# Substitutions in a minibinder against a START-like domain protein

The binder covered a surface where helices, strands and loops of the target met, with tryptophan and phenylalanine side chains lying among many acidic ones. The target was a START-like domain-containing protein from Bacteroidota, and the 67-residue minibinder faced it with a helix and its first strand.

Target sequence: MDRKKFKVEFLFRASPKIVYSFLSTPDNLTRWFCDDCNLVDGQFSFDWEGNEEIAFLLESQEDSYLRLQWEDFPDEYLEYKMSRSEVTAETILEITAFCDEDEVEEEKDFWATQMESLRRAMGG

Starting binder sequence: MIVYELVKSIAEKDGITTVTLEFVFVFDDGSQSTETSAIIKPFSEDELKFLTRLYFLSRRIKRRLNQ

Structure prediction before any mutation:
């Protein structure tokens, strides 16, 4: 099955600075994304009930942009891009990721659920 | 025979989350069969964090099963 790049967008009332901190800081990542997190020398370690996943921080621009490469999928990446809407002043978060071609809608549903968890963590 | 319990999809609408599970049976001769089921309820935040973890791991397992 061919791997397909897809994009999905979400809106947040929180500023790009706050959104960026929740996507990039281990202490904040454990509030919504994983059970435990470390970042050492550009390497994230994410833990879920003792199952560790490694991602490399390929590139970042504070309050604006993050790109991660999963250790087990070196040709793919997870990218977060943040900007302000000129119309509503909300933060636009664009997520770029990869999945099997026939799983795009399921993957978008997963991200929508994840972003609701993030929204609750930032405001709840 | 080995059975994998995978989270196939998670979707939330109006506070109600539908989780679709996929059970992959791998028989000794290498053949596979699948069965799906759904759980529909308002999951807690802790449950959603757990399901997210299972979904992420399930994608990796399924990819390895499909080569």
């Amino acid at each position: 099955m061919d791997r397909k790049k897809f994009k999905v967008e979400f809106l947040f009332r929180a500023s790009p600075k706050i959104v960026y901190s929740f996507l990039s800081t281990p202490d904040n990542l454990t509030r919504w994304f994983c059970d435990d997190c470390n970042l050492v020398d550009g390497q994230f370690s994410f833990d879920w009930e003792g199952n560790e996943e490694i991602a490399f921080l390929l590139e970042s621009q504070e309050d604006s942009y993050l790109r991660l490469q999963w250790e087990d999928f070196p040709d793919e990446y997870l990218e977060y891009k943040m900007s302000r809407s000129e119309v509503t002043a909300e933060t636009i978060l664009e997520i770029t990721a990869f999945c099997d071609e026939d799983e795009v809608e399921e993957e978008k549903d997963f991200w929508a659920t994840q972003m609701e968890s993030l929204r609750r963590a930032m405001g709840g | 025979m080995i059975v994998y319990e995978l989270v196939k999809s998670i979707a939330e609408k109006d506070g109600i989350t539908t989780v679709t599970l996929e059970f992959v049976f791998v028989f000794d001769d290498g053949s596979q069969s699948t069965e799906t089921s759904a759980i529909i309820k308002p999951f807690s935040e802790d449950e959603l964090k757990f399901l997210t973890r299972l979904y992420f791991l399930s994608r990796r397992i399924k990819r390895r099963l499909n080569q």

All structures and binding changes described here were computed predictions, not laboratory observations. Each variant was made from the best design so far and compared with it.

## E45W+Y55K

Predicted binding after E45W+Y55K was weaker. In the binder's helix, E45 had formed a salt bridge with target R120, while Y55 had hydrogen-bonded to target E107 and rested against target F110. The variant could not be placed reliably on the target, so its new contacts and each substitution's share of the loss were unknown.

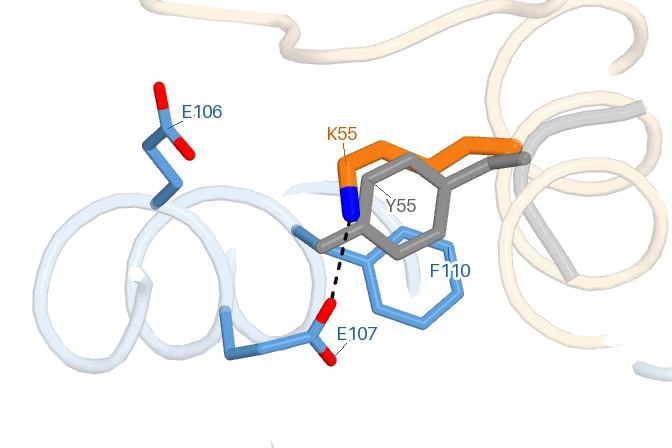
Y55K near target E107 and F110, with the old side chain gray, the new one orange and target residues blue. Only one of the repeated predictions is pictured each time, with dashes for its possible hydrogen bonds; the text follows the consensus of the predictions, so the two can differ.

## K8N+R63Y

Modelled binding after K8N+R63Y was worse than that of the starting design. Binder K8, on the strand, had touched target E106, and binder R63, on the helix, had paired with target E76 while lying close to the like-charged target R3. Any relief of that repulsion apparently fell short, though there was no dependable model of the new complex.

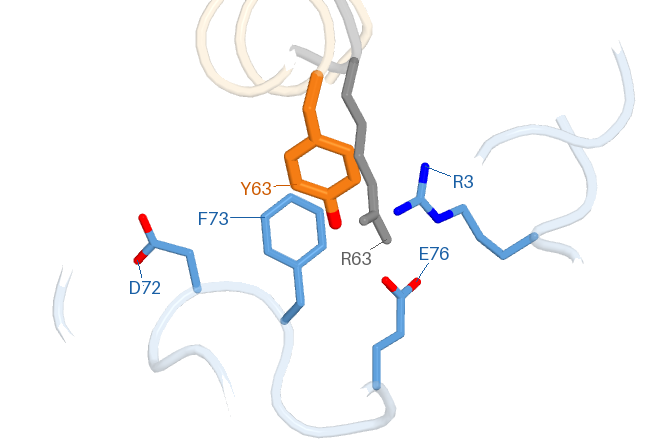
R63Y beside target R3, F73 and E76.

## R59P

R59P modified the binder's helix, and predicted affinity fell sharply. The arginine had formed salt bridges with target E103 and E107. The variant's position was uncertain, but proline lacks both the charge and the backbone NH that a helix uses for hydrogen bonding, and either could have mattered.

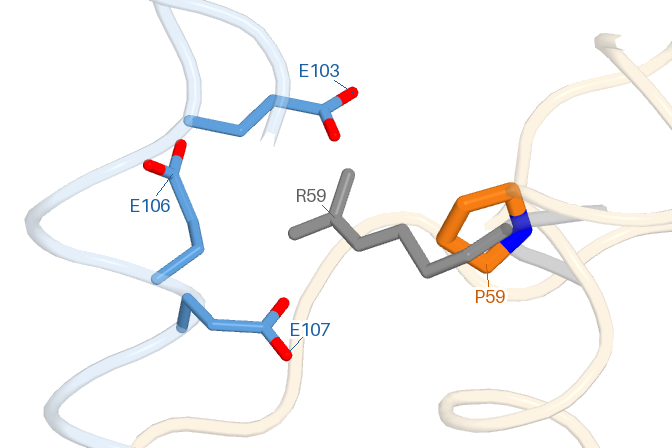
R59P near target E103 and E107.

## R60N

Binding after R60N was computed to be weaker. From the binder's helix, R60 had formed salt bridges with target E53 and D72. No reliable arrangement emerged for the variant, but a short, neutral asparagine was probably a poor partner for these carboxylates. The starting design remained the best so far.

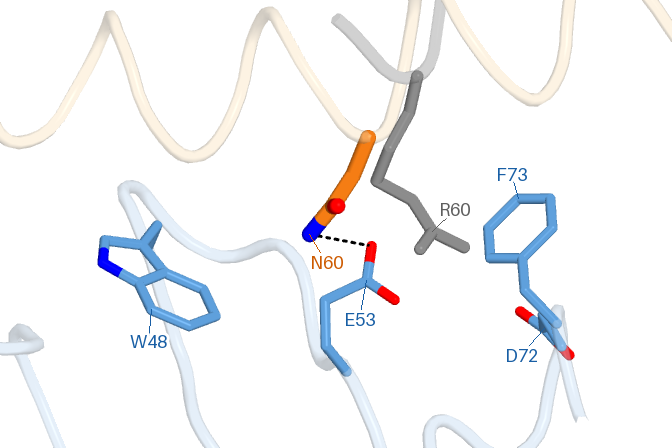
R60N with target E53, D72 and F73.

## D46K+Y55F

Predicted binding after D46K+Y55F was far better than that of the starting design, and both helix substitutions were carried forward. Binder D46 had made no consistent contact, whereas K46 formed salt bridges with target D35 and E49. Binder F55 gave up the tyrosine's hydrogen bond to target E107 but still lay against target E107 and F110.

Replacing an acid with a base beside an acidic patch was a plausible source of the gain, although neither substitution was tested alone.

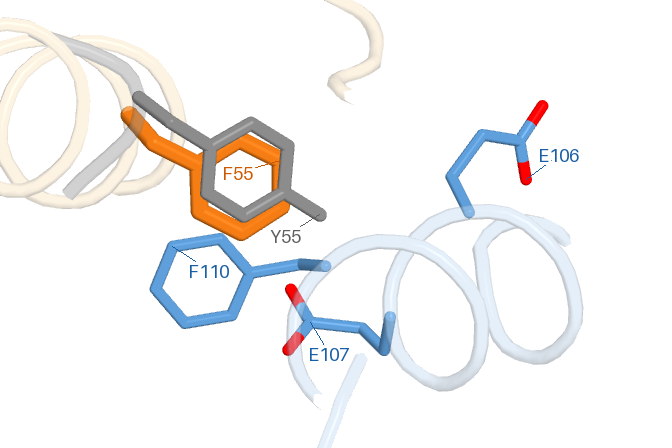
Y55F beside target E107 and F110.

## E12D+F56Y

With E12D+F56Y, expected affinity dropped steeply. Binder E12 had made a salt bridge to target R120 and a backbone hydrogen bond to target T113, while the shorter D12 only grazed the surface. On the helix, binder F56 had nestled among target F33, W48, W70 and F110, and Y56 kept all but W70. Binder K46 also lost its salt bridges. A hydroxyl may have suited this aromatic cluster poorly, but the loosened strand could also have been responsible.

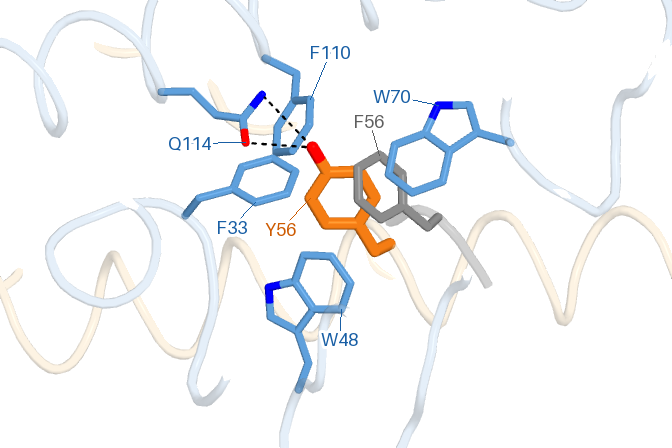
F56Y among target F33, W48, W70 and F110.

## A11V+E12T

Binding after A11V+E12T was predicted to be stronger, and both strand substitutions were kept. Binder V11 rested on target D109, as the alanine had. Binder T12 gave up the salt bridge to target R120 but retained the backbone hydrogen bond to target T113, adding further hydrogen bonding and packing there. This closer fit may have outweighed the lost charge pair, and both new residues are β-branched, a shape that generally favors strands.

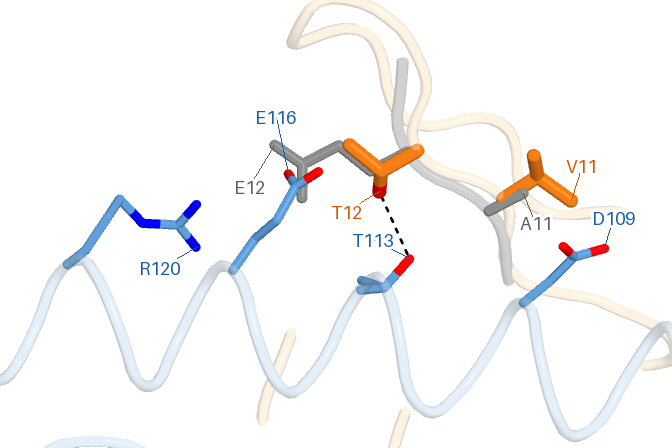
A11V+E12T near target D109, T113 and R120.

## I10N+F55R

Computed binding after I10N+F55R was far worse than that of the best design so far. Binder I10 had leaned on target T113 from the strand, whereas N10 hardly reached the target. Binder R55 stayed against target F110 and gained a salt bridge to target E107, but neighboring binder F56 lost contact with target F33 and F110. The new charge pair seemingly could not repay the lost nonpolar packing.

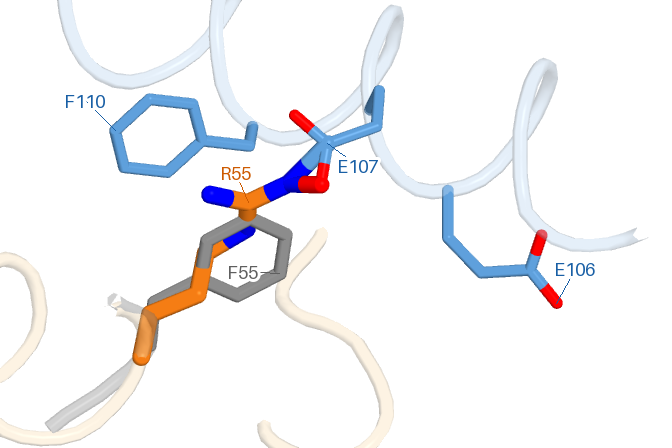
F55R beside target E107 and F110.

## K49Q+R60S

K49Q+R60S altered two helix positions, and modelled affinity fell a long way. Binder K49 had hydrogen-bonded to the backbone of target T30 and C34 and lain against target W32, while binder R60 had paired with target E53 and D72. The variant had no trustworthy placement. Lysine's ammonium group suits backbone carbonyls, so its removal may have added to the cost of losing the arginine.

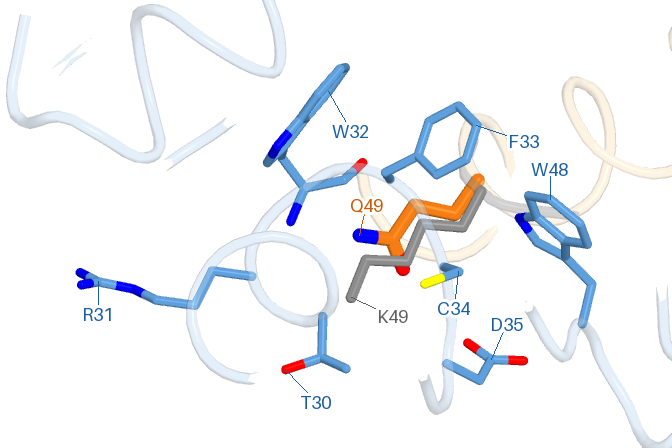
K49Q near target T30, W32 and C34.

## F55D

Predicted binding after F55D was weaker. The aspartate still touched target F110 but lost the ring's contact with target E107. The binder shifted, gaining some contacts through its helix while its strand residues S9, I10 and V11 came away from target E106, T113 and D109, respectively. A short acid was probably ill suited to a site between an aromatic ring and a glutamate.

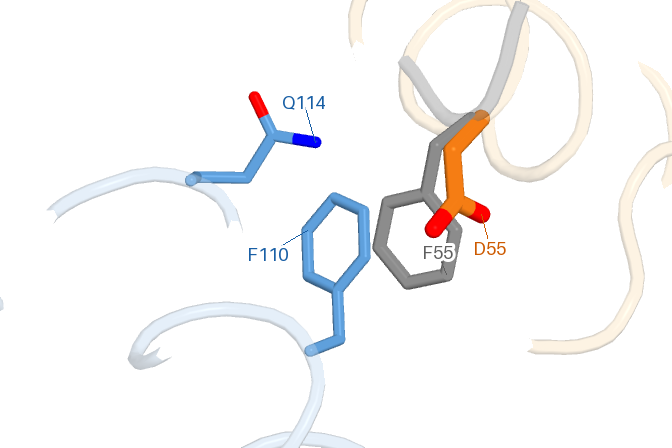
F55D near target F110 and Q114, with the old binder overlaid on the new pose.

## E45D+T52G

Binding after E45D+T52G was expected to be worse than that of the best design so far. Binder D45 preserved the salt bridge to target R120. In mid-helix, binder T52 had fitted against target W48 and F110 and hydrogen-bonded to target Q114, whereas glycine made almost no contact. Binder F56 also lost target W48. Glycine, which destabilizes helices as well, was the likelier cause, though it was not isolated.

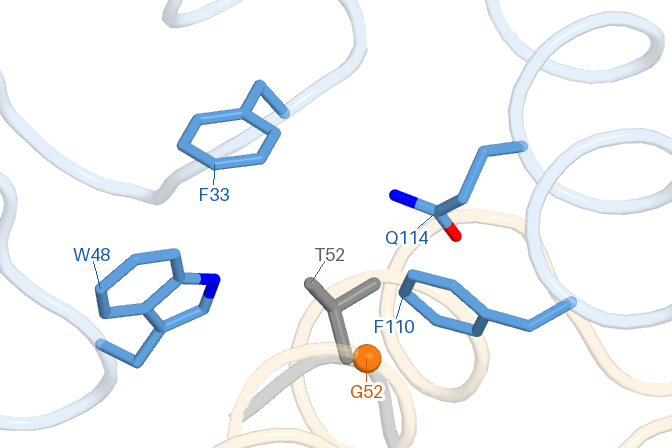
T52G among target W48, F110 and Q114.

## K49Y+R59H

When the binder was given K49Y+R59H, its predicted affinity fell greatly. The substitutions removed the lysine that bonded to the backbone of target T30 and C34 and the arginine that paired with target E103 and E107. The new contacts could not be established, but rings with little or no charge were unlikely to replace these long, flexible cations.

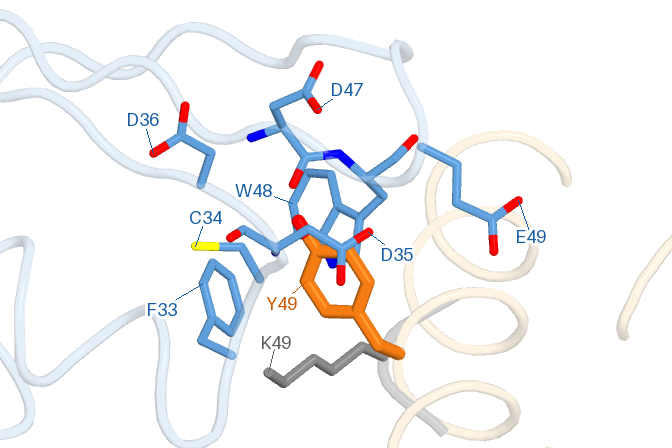
K49Y near target C34, D35 and W48, with the variant overlaid on the earlier design's pose.

## K49F+F55L

Modelled binding after K49F+F55L was much weaker. Binder F49 lost the lysine's hydrogen bonds and merely brushed target R31 and S117, while binder L55 kept target F110 but not E107. The binder moved, and its residues 9 to 11 lost their packing. This suggested that K49 helped fix the binder in place, although F55D alone had caused a similar loss along the strand.

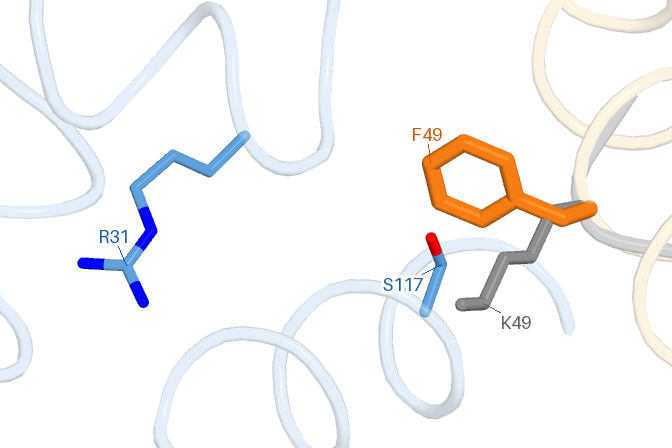
K49F near target R31 and S117, with the old binder overlaid on the new pose.

## R53Y

Predicted binding after R53Y was better than that of the best design so far, and the substitution was carried forward. On the binder's helix, the arginine had lain across target W48, N51 and E53, forming a salt bridge with the last. Tyrosine touched the same residues without that bridge. The contacts alone did not explain the gain, though a rigid ring may have fitted better beside the tryptophan.

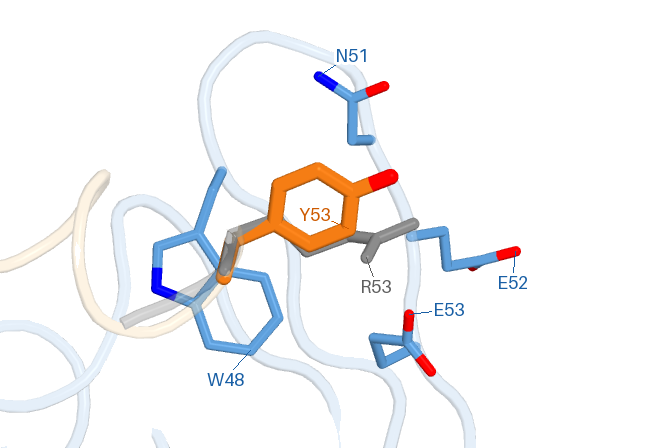
R53Y beside target W48, N51 and E53.

## T52L

T52L enlarged a side chain on the binder's helix, and computed affinity fell. Threonine had touched target F33, W48, F110 and Q114, with a hydrogen bond to Q114. Leucine met target F110, T113 and Q114, losing that bond and the other two rings, and binder S9 and I10 each lost packing. Taken with the glycine variant, this suggested a space suited to a small side chain with a hydroxyl.

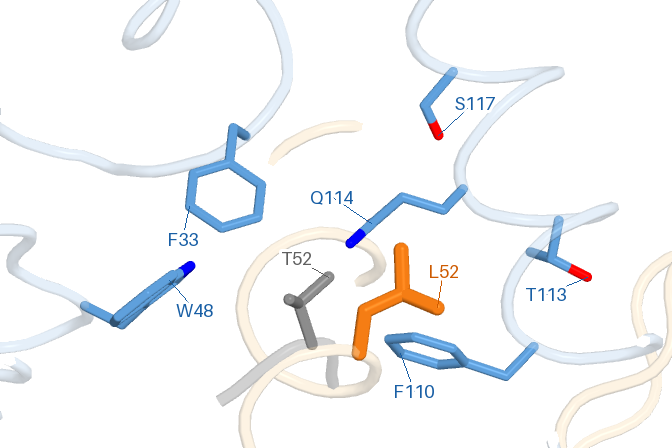
T52L among target F33, W48, F110 and Q114.

## Y53E+R59N

Binding after Y53E+R59N was predicted to be far weaker. The binder adopted a different pose altogether. Its residue 53 left target W48 for target Y20 and the like-charged target E62, and its residue 59 exchanged the salt bridges to target E103 and E107 for contact with target G42. Adding an acid while removing a base probably made the helix a poor match for the original acidic site.

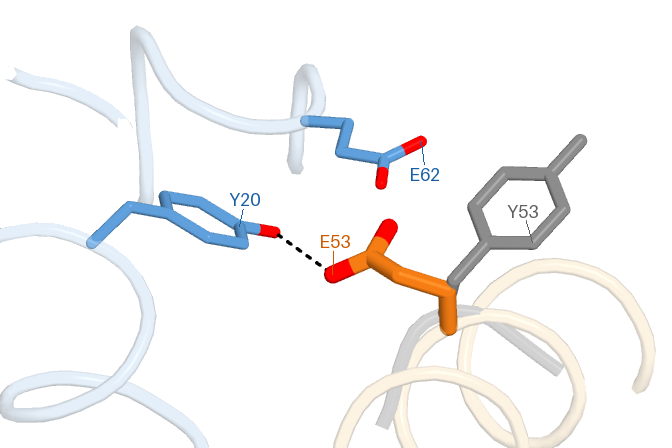
Y53E near target Y20 and E62, with the old binder overlaid on the new pose.

## T12I

Modelled binding after T12I was worse than that of the best design so far. Isoleucine still touched target T113 but lost the threonine's hydrogen bonds to it. Binder I10 gained a backbone hydrogen bond to that residue while losing target F110. Since threonine and isoleucine are both β-branched, the hydroxyl or the smaller size probably mattered beyond strand preference.

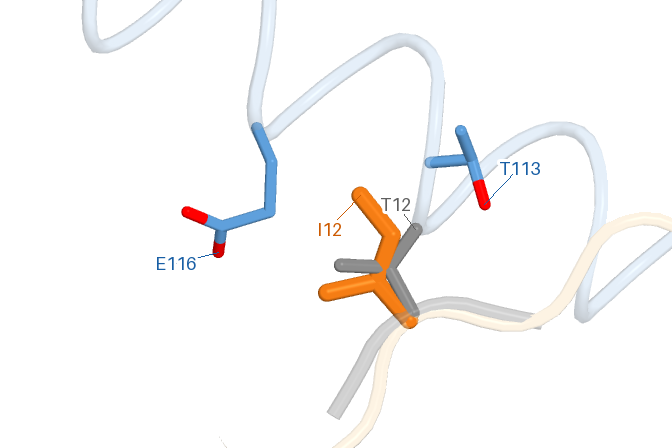
T12I beside target T113 and E116.

## T52M+Y53M

With T52M+Y53M in the helix, the binder's expected affinity fell sharply. Binder M52 kept target F110 and Q114 but, like leucine, lost target F33, W48 and the hydrogen bond. Binder M53 kept target W48 and N51 but not E53, and binder F56 came off target W48. The flexible methionines apparently reproduced the fit around this tryptophan poorly, though their effects could not be separated.

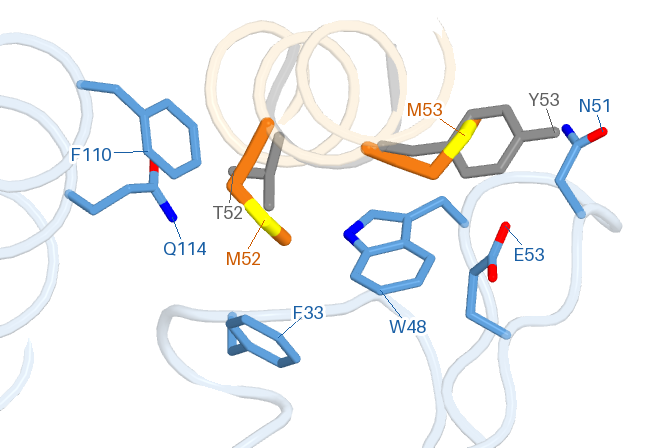
T52M+Y53M near target W48, N51, F110 and Q114.

## K46A+Y53I

Predicted binding after K46A+Y53I was much weaker. Binder K46 had paired with target D35 and touched target E49, while alanine made no lasting contact. Binder I53 reached the same residues as the tyrosine, yet binder T52 and F56 lost target F33, and binder I10 lost target F110. Both the missing charge and a β-branched residue in the helix may have contributed.

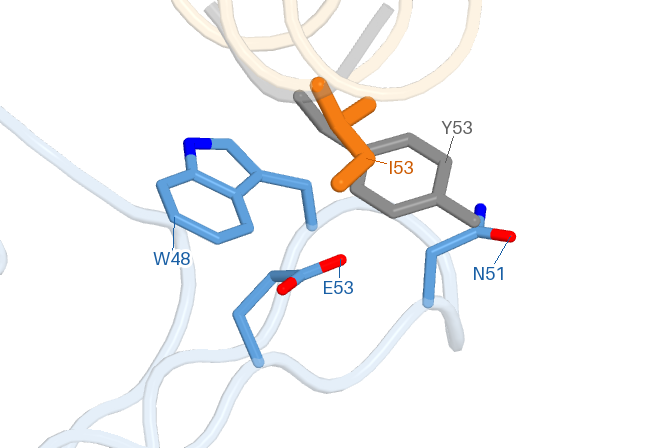
Y53I beside target W48, N51 and E53.

## The resulting design and what the target wants

The best design overall carried A11V+E12T+D46K+R53Y+Y55F. It was predicted to bind far better than the start, and its interface was modelled with confidence.

Final binder sequence: MIVYELVKSIVTKDGITTVTLEFVFVFDDGSQSTETSAIIKPFSEKELKFLTYLFFLSRRIKRRLNQ

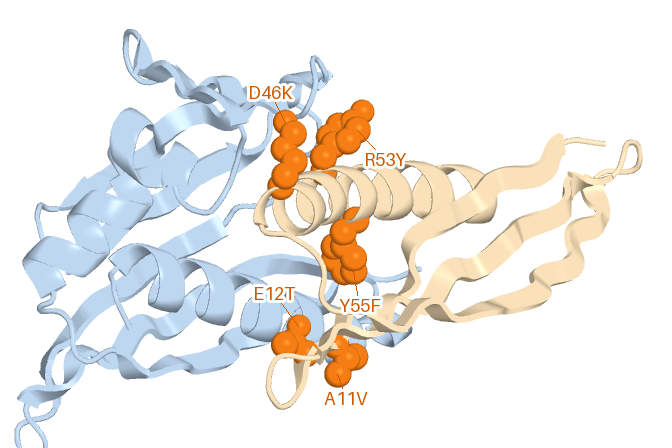
The final complex, with the target pale blue, the binder pale orange and side chains that differ from the start as orange spheres.

At the center of the interface, the predictions favored a helix presenting rings to the target's aromatic residues. Binder F56 sat among target F33, W48, W70 and F110, flanked by binder F55 on target F110 and binder Y53 on target W48. Beside them, binder position 52 did best as a small threonine hydrogen-bonded to target Q114.

Around that center, they favored long, positive side chains: binder K46 for target D35, binder R59 for target E103 and E107, binder R60 for target E53 and D72, and binder K49 for the backbone of target T30 and C34. The evidence for K46 and K49 came only from paired substitutions. On the strand, the favored residues were the binder's β-branched I10, V11 and T12, with the threonine hydrogen-bonded to target T113.

The predictions disfavored variants that put proline or glycine in the binder's helix, removed those flanking positive charges, enlarged its residue 52 or placed a charge at its position 55. Salt bridges alone were a poor guide, since predicted binding improved in variants that gave them up at binder positions 12 and 53 while keeping close packing.